User: What is the target?

Reply: It is the sulfur carrier subunit of a bacterial molybdopterin synthase, an enzyme of molybdenum cofactor synthesis.

User: The target sequence is: MKNKVLFFGILEDIVGSKELIISESNSSDELLKNIKKQYPELENKTFQIAVNQQIINTNTTLNDGDEIALLPPFAGG

The starting binder is a nanobody: DVQLVESGGGLVQPGGSLRLSCAASESISSLLEIAWYRQGPGEQRELVAVIFGERIKQYADSVKGRFTISRDNAKNMVYLLMSNLRPEDTAVYYCNRYYGEPWGQGTQVTVSS

Folding the sequences together gives this model.
């Protein structure tokens, strides 16, 4: 299973890329764990997640080819 | 570099409406995050609205329900439709990439009787 992950704002700067392909994740929580393992600085950041352009608030099952977006917080703090 | 130019500001009465335009010098389809900011007299610039991709939109609490951000990639335009305007919406409005620099000249919106 492979999913394209898009990074917006400061998250793109942290990752060094606008997009990555993440493999072997069956849920949004699992996908986040994999990304944070590769990019530990993300553990200290607040962000929202969208699956197929819809913001999610709970752990969500992912299908092959689902597009994920990591969004910085609105007011930046 | 893509340049973003703001327009559509003006003087409007409280309760009125105004649509701001953000014109890009080249295609905006590669710009996945575009935002409107505003800076009132003596204030710091604040984020008003942002659009990520085609449909993900977020707004400051102070404008939620009154302002709408949209984009038209075919016309290389981003818009901010402002309705039910209040005196506190008076500011210079800027469009930019989310977290982007440099800033343009902006467009002045004045809400007054």
């Amino acid at each position: 299973m492979k999913n394209k992950v898009l990074f917006f704002g400061i998250l793109e700067d942290i990752v060094g890329s606008k997009e990555l392909i993440i493999s072997e994740s069956n849920s949004s929580d699992e996908l986040l764990k994999n990304i944070k393992k590769q990019y530990p600085e993300l553990e200290n950041k607040t962000f929202q997640i969208a699956v197929n352009q819809q913001i999610i608030n709970t752990n969500t099952t992912l299908n092959d080819g689902d597009e994920i977006a990591l969004l910085p917080p609105f007011a930046g703090g | 570099d893509v340049q973003l130019v703001e327009s559509g500001g003006g003087l409007v009465q409280p309760g009125g409406s105004l649509r701001l335009s953000c014109a890009a010098s080249e295609s905006i389809s590669s710009l996945l995050e575009i935002a409107w900011y505003r800076q009132g007299p003596g204030e710091q610039r604040e984020l008003v609205a942002v659009i990520f991709g085609e449909r993900i939109k977020q707004y400051a609490d102070s404008v939620k329900g009154r302002f709408t951000i949209s984009r038209d990639n075919a016309k290389n335009m981003v818009y901010l439709l402002m309705s039910n305007l209040r005196p506190e919406d008076t500011a210079v409005y800027y469009c930019n990439r989310y977290y982007g620099e440099p800033w343009g000249q902006g467009t002045q919106v004045t809400v007054s009787s």

Where does it sit?

Reply: It covers a largely nonpolar patch around the target's Phe8, Gly9, Ile55, Leu71, Pro72 and Phe74, bordered by polar Glu12, Gln48 and Gln53. All three CDR loops and part of the framework make contact. Numbering is sequential along each chain, not by an antibody scheme. Every structure and binding outcome here is a prediction, with no measured affinity behind it.

User: What do R55Q and I56N in CDR2 do to the starting design?

Reply: The modelled interface deteriorates, and the variant cannot be placed reliably. Binder Arg55 only grazes target Gln53, whereas Ile56 rests against the target's Gln53, Ile55 and Leu71. Putting a polar amide on that greasy surface is the likelier problem, though the mutations come together.

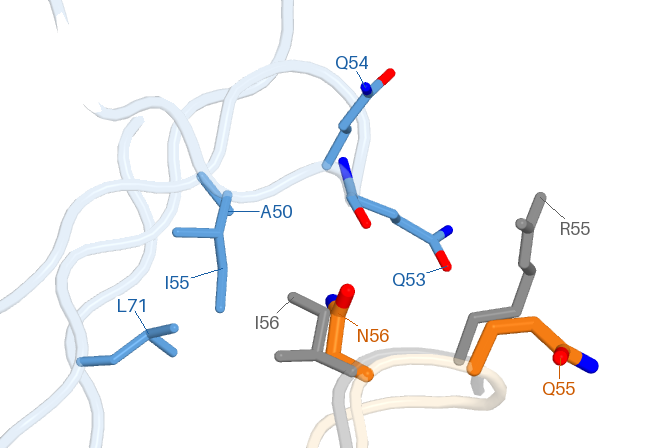
I56N and R55Q are laid onto the earlier pose near target Gln53, Ile55 and Leu71, with old side chains gray, new ones orange and target residues blue. The close-ups each come from a single predicted structure, whose polar contacts are dashed; the text counts only contacts that most of the models share.

User: How about Q58K in CDR2 with Y99H in CDR3?

Reply: Predicted affinity is about unchanged. Like glutamine, Lys58 is long with a polar tip, and it keeps the hydrogen bond to target Gln48 and the contact with Phe74. His99 gives up tyrosine's contacts with target Gly9 and Ile10, while binder Arg55 gains a backbone hydrogen bond to Gln53. The starting design remains the current lead.

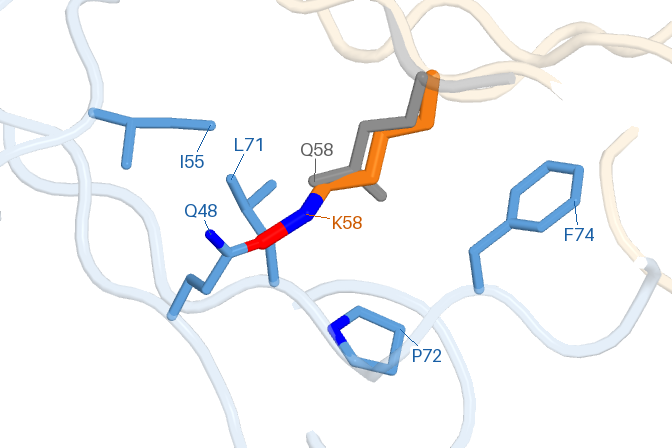
Q58K is shown with target Gln48, Ile55 and Phe74.

User: And R55S with Y98G?

Reply: The calculation is essentially indifferent, so neither is kept. Ser55 skims target Gln53 just as arginine does. In CDR3, Gly98 loses the ring that lies against target Gly9 and Pro72, which suggests that this contact contributes little.

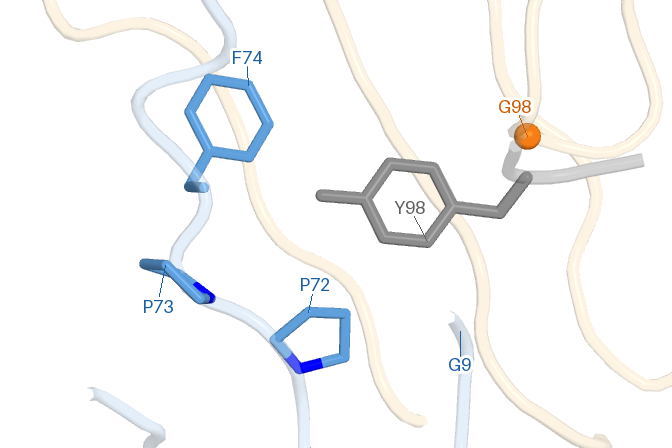
Y98G is shown with target Gly9, Pro72 and Phe74.

User: What happens with F52K and Q58T, both in CDR2?

Reply: The pair is predicted to destabilize the complex, and no dependable pose emerges. Binder Phe52 nestles among target Phe8, Leu71 and Pro72, an awkward place for a charge. Threonine at 58 may also be too short to reach Gln48. Either could be responsible.

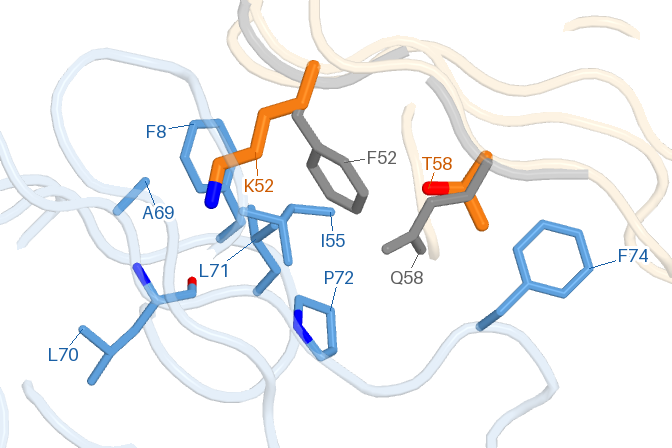
F52K and Q58T are laid onto the earlier pose near target Phe8, Leu71, Pro72 and Phe74.

User: What about L32R in CDR1 with F52W?

Reply: Predicted affinity rises sharply, and this variant becomes the current lead. Leu32 touches only target Phe8. Arg32 keeps that contact, lies along Lys18, hydrogen-bonds to the Phe7 backbone and forms a salt bridge with Glu12. Trp52 meets the same Phe8, Leu71 and Pro72 with a broader ring. Binder Arg55 and Gln58 also settle against target Gln53 and Ile55, respectively. Added polar bonds and fuller packing are both plausible causes.

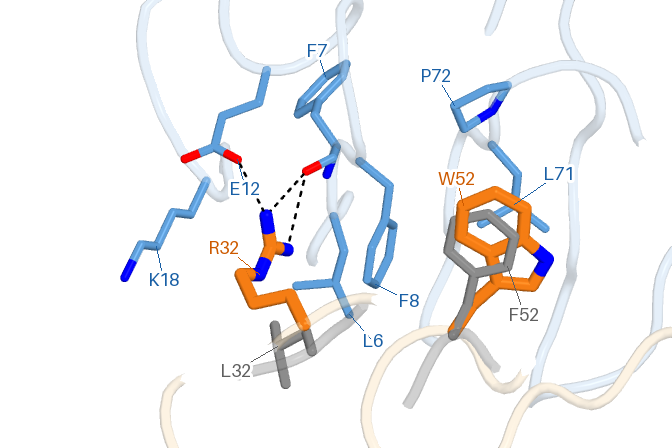
L32R and F52W are shown with target Phe7, Phe8, Glu12, Lys18, Leu71 and Pro72.

User: From that lead, what do R32Y and, in CDR2, G53D do?

Reply: They are disfavored by the calculation. Tyr32 still leans on target Phe8 and Lys18 but lacks the bonds to Phe7 and Glu12. Binder Asp53, like glycine, hardly reaches Phe8. A new salt bridge from binder Glu33 to Lys18 apparently cannot make up the difference.

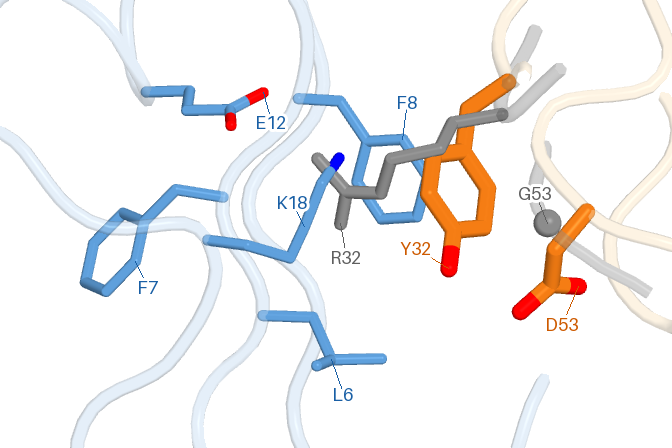
R32Y and G53D are shown with target Phe7, Phe8, Glu12 and Lys18.

User: And I56S alone?

Reply: The modelled interface deteriorates badly, leaving no trustworthy pose. In the current lead, Ile56 has a steady contact only with target Gln53, so its contacts hardly explain a loss this large. It sits near the target's Ile55 and Leu71, however, and small, polar serine probably covers that surface poorly.

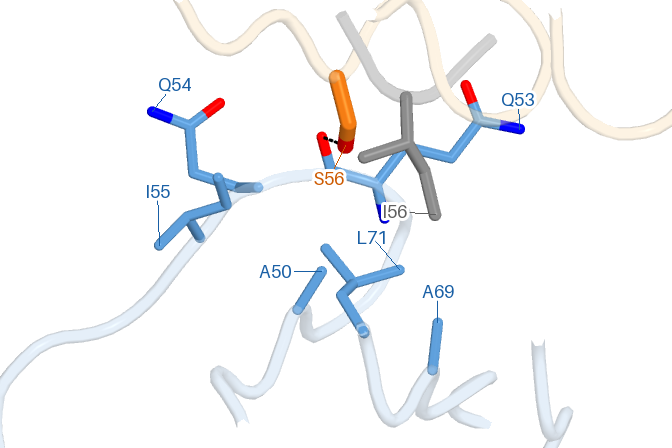
I56S is shown with target Ala50, Gln53, Ile55 and Leu71.

User: What does Q58V do by itself?

Reply: Predicted affinity falls steeply, and the binder's placement becomes uncertain. Gln58 hydrogen-bonds to target Gln48 while lying against Ile55 and Phe74. Valine is shorter and cannot make that side-chain bond. Since lysine is tolerated in the earlier variant, reach and a polar tip seem to matter.

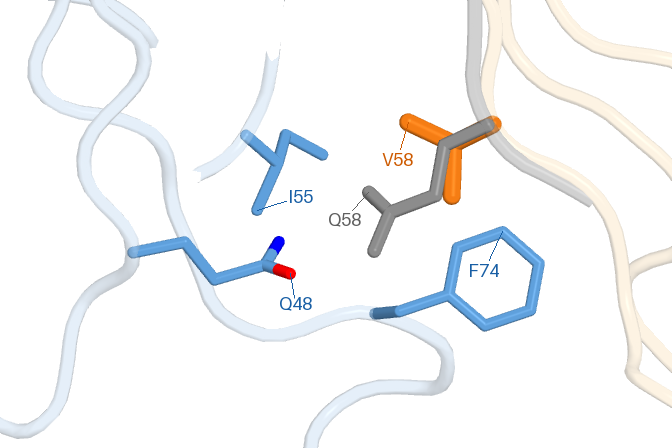
Q58V is laid onto the earlier pose near target Gln48, Ile55 and Phe74.

User: How do R32F and Y59E, in CDR2, fare?

Reply: They are predicted to destabilize the complex. Phe32 retains contact with target Phe8 and Lys18 but loses the Phe7 hydrogen bond and Glu12 salt bridge. Binder position 59 only brushes target Phe74 with either residue. Binder Glu33 no longer sits close to the like-charged Glu12, but losing arginine's bonds probably outweighs that relief.

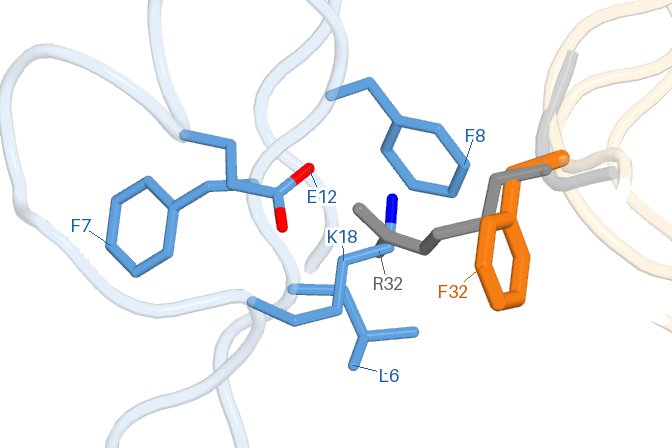
R32F is shown with target Phe7, Phe8, Glu12 and Lys18.

User: What about G53E with I56V?

Reply: Predicted affinity falls, even though both new residues add contacts. Binder Glu53 reaches target Phe8, and Val56 touches Gln53, Ile55 and Leu71. Binder Arg55 gains target Leu6, while Glu33 loses its contacts with Phe8 and the Gly9 backbone and leaves Glu12. A carboxylate against the Phe8 ring may be costly, but the contacts do not settle the cause.

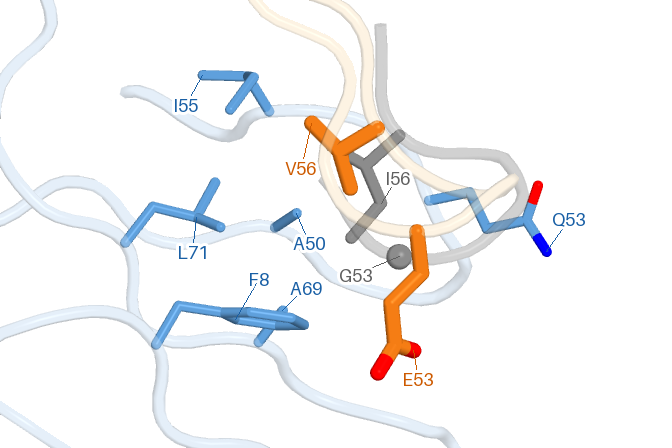
G53E and I56V are shown with target Phe8, Gln53, Ile55 and Leu71.

User: And I56L?

Reply: The modelled interface holds about level, so the current lead keeps isoleucine. Leu56 contacts target Ala50, Gln53 and Leu71 and makes a backbone hydrogen bond to Gln53, while binder Arg55 stops resting on that residue. Set beside serine, this suggests that nonpolar bulk matters more than exact branching.

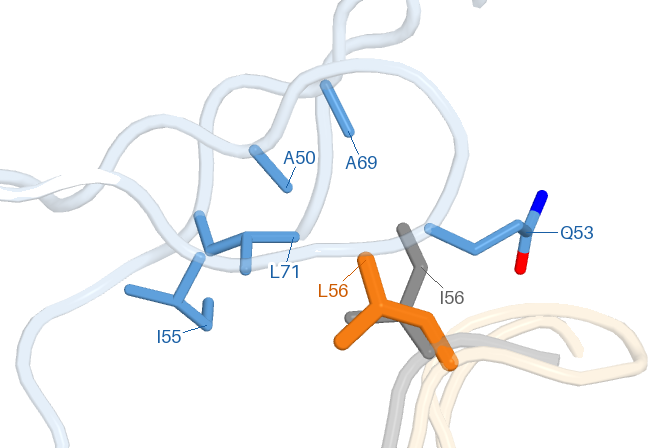
I56L is shown with target Ala50, Gln53 and Leu71.

User: What comes of W52I with Q58F?

Reply: The calculation strongly disfavors this variant and finds no convincing pose. Isoleucine offers target Phe8, Leu71 and Pro72 much less surface than Trp52, and phenylalanine cannot replace Gln58's hydrogen bond to target Gln48. Their separate costs are unknown.

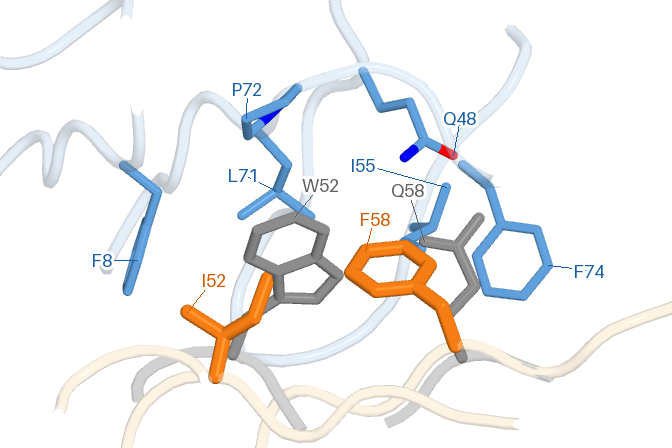
W52I and Q58F are laid onto the earlier pose near target Phe8, Gln48, Leu71 and Phe74.

User: And R55A with Q58I?

Reply: These are predicted to destabilize the complex severely, with no reliable placement. Alanine removes the side chain that rests on target Gln53, and isoleucine removes the partner for Gln48. Position 58 is the stronger suspect, because valine alone does similar damage there, while serine at 55 is tolerated in an earlier variant.

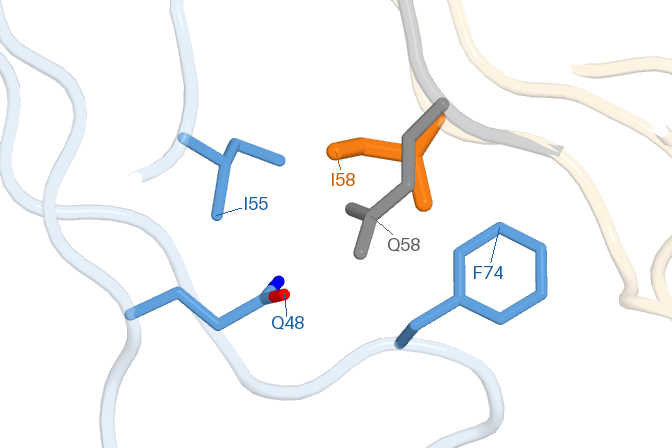
Q58I is laid onto the earlier pose near target Gln48, Ile55 and Phe74.

User: What do I34L in CDR1 and Y99R do?

Reply: The modelled interface improves, and both carry forward into the current lead. Tyr99 lies against target Gly9 and Pro72, whereas Arg99 reaches Gly76 and hydrogen-bonds to its backbone. Binder Arg55 also gains a hydrogen bond to target Gln53. Neither residue at 34 steadily touches the target, making Arg99 the more obvious contributor, though an indirect effect of Leu34 is possible.

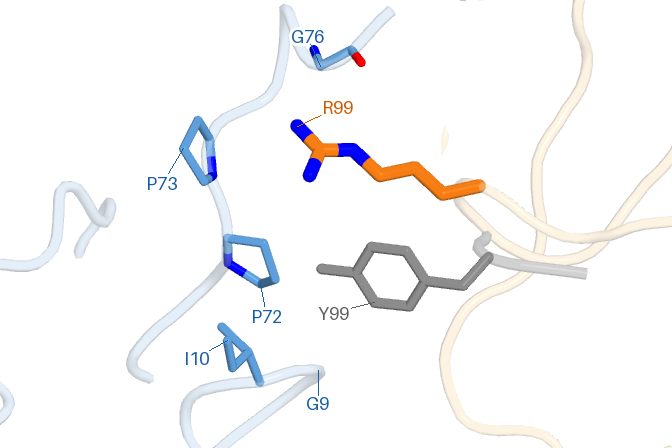
Y99R is shown with target Gly9, Pro72 and Gly76.

User: How does R32Y combine with W52Y?

Reply: Predicted affinity falls a long way. Tyr32 touches target Leu6 and Phe8 and hydrogen-bonds to Glu67, abandoning Phe7, Glu12 and Lys18. Tyr52 keeps Phe8 and Leu71 but loses Pro72. Binder Glu33 lets go of the Gly9 backbone, and Tyr98 of Pro72 and Pro73. New bonds from binder Glu33, Glu54 and Arg55 to target Lys18, Gln53 and Asn52, respectively, suggest a shifted pose that fits less well.

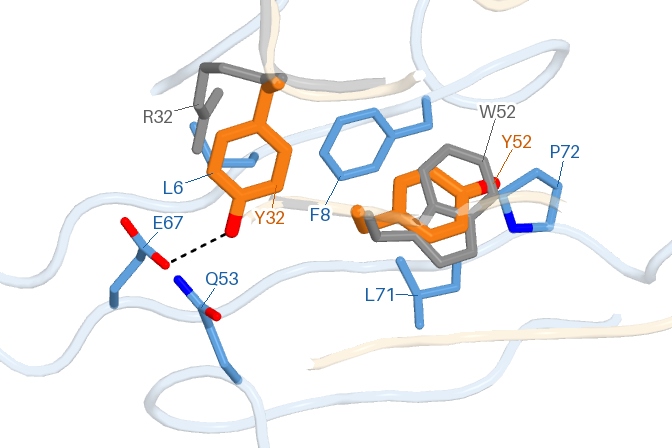
R32Y and W52Y are shown with target Leu6, Phe8, Glu67, Leu71 and Pro72, with the old binder laid onto the new pose.

User: What about G53L?

Reply: It is predicted to stabilize the complex greatly and becomes the current lead. Where glycine scarcely meets target Phe8, leucine packs against Leu6, Phe8 and Gln53. It probably fills a nonpolar gap that aspartate and glutamate suit poorly. Binder Arg32 adds a hydrogen bond to the Lys18 backbone, despite their like charges, and Glu54 makes a backbone hydrogen bond to target Gln53. Binder Glu33 withdraws from Phe8, Gly9 and Glu12, so its contacts appear dispensable.

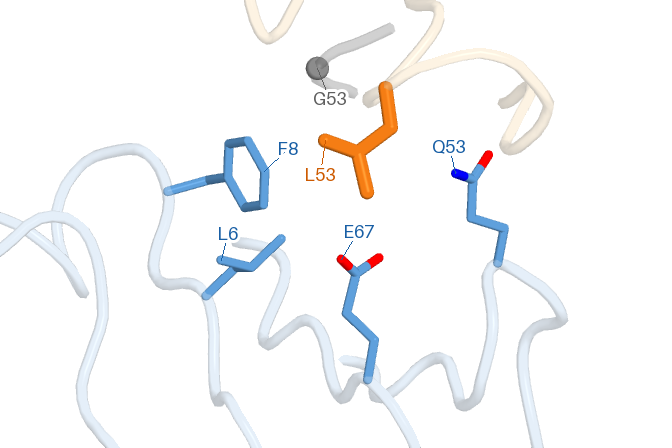
G53L is shown with target Leu6, Phe8 and Gln53.

User: Which design is best overall?

Reply: The one carrying L32R, I34L, F52W, G53L and Y99R is strongly favored over the start, and its interface is modelled with confidence. In this complex, Arg99 touches target Gly9 and forms a salt bridge with Asp13, so its exact partner is uncertain.

Its sequence is: DVQLVESGGGLVQPGGSLRLSCAASESISSLRELAWYRQGPGEQRELVAVIWLERIKQYADSVKGRFTISRDNAKNMVYLLMSNLRPEDTAVYYCNRYRGEPWGQGTQVTVSS

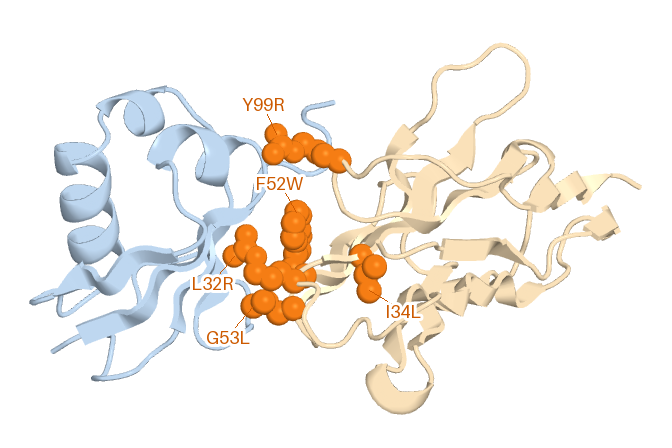
The whole final complex is shown with the target pale blue, the binder pale orange and the side chains that differ from the start as orange spheres.

User: So what does this target want from a binder?

Reply: The predictions favor a nonpolar CDR2 core: tryptophan at 52 against target Phe8, Leu71 and Pro72, leucine at 53 against Leu6 and Phe8, and isoleucine or leucine at 56 near Ala50 and Leu71. Binder Leu47, Val50 and Ala60 cover target Phe74, though they are untested.

Around that core, they favor long polar side chains: arginine at 32 for target Glu12 and the Phe7 backbone, glutamine or possibly lysine at 58 for Gln48, and probably arginine at 99. Binder positions 55 and 98 look more forgiving, at least in the starting design.

The calculation disfavors a small polar residue at 56 and a side chain at 58 that cannot bond to target Gln48. On evidence from paired mutations only, it also argues against aromatics at 32, acids at 53, and lysine, isoleucine or tyrosine at 52.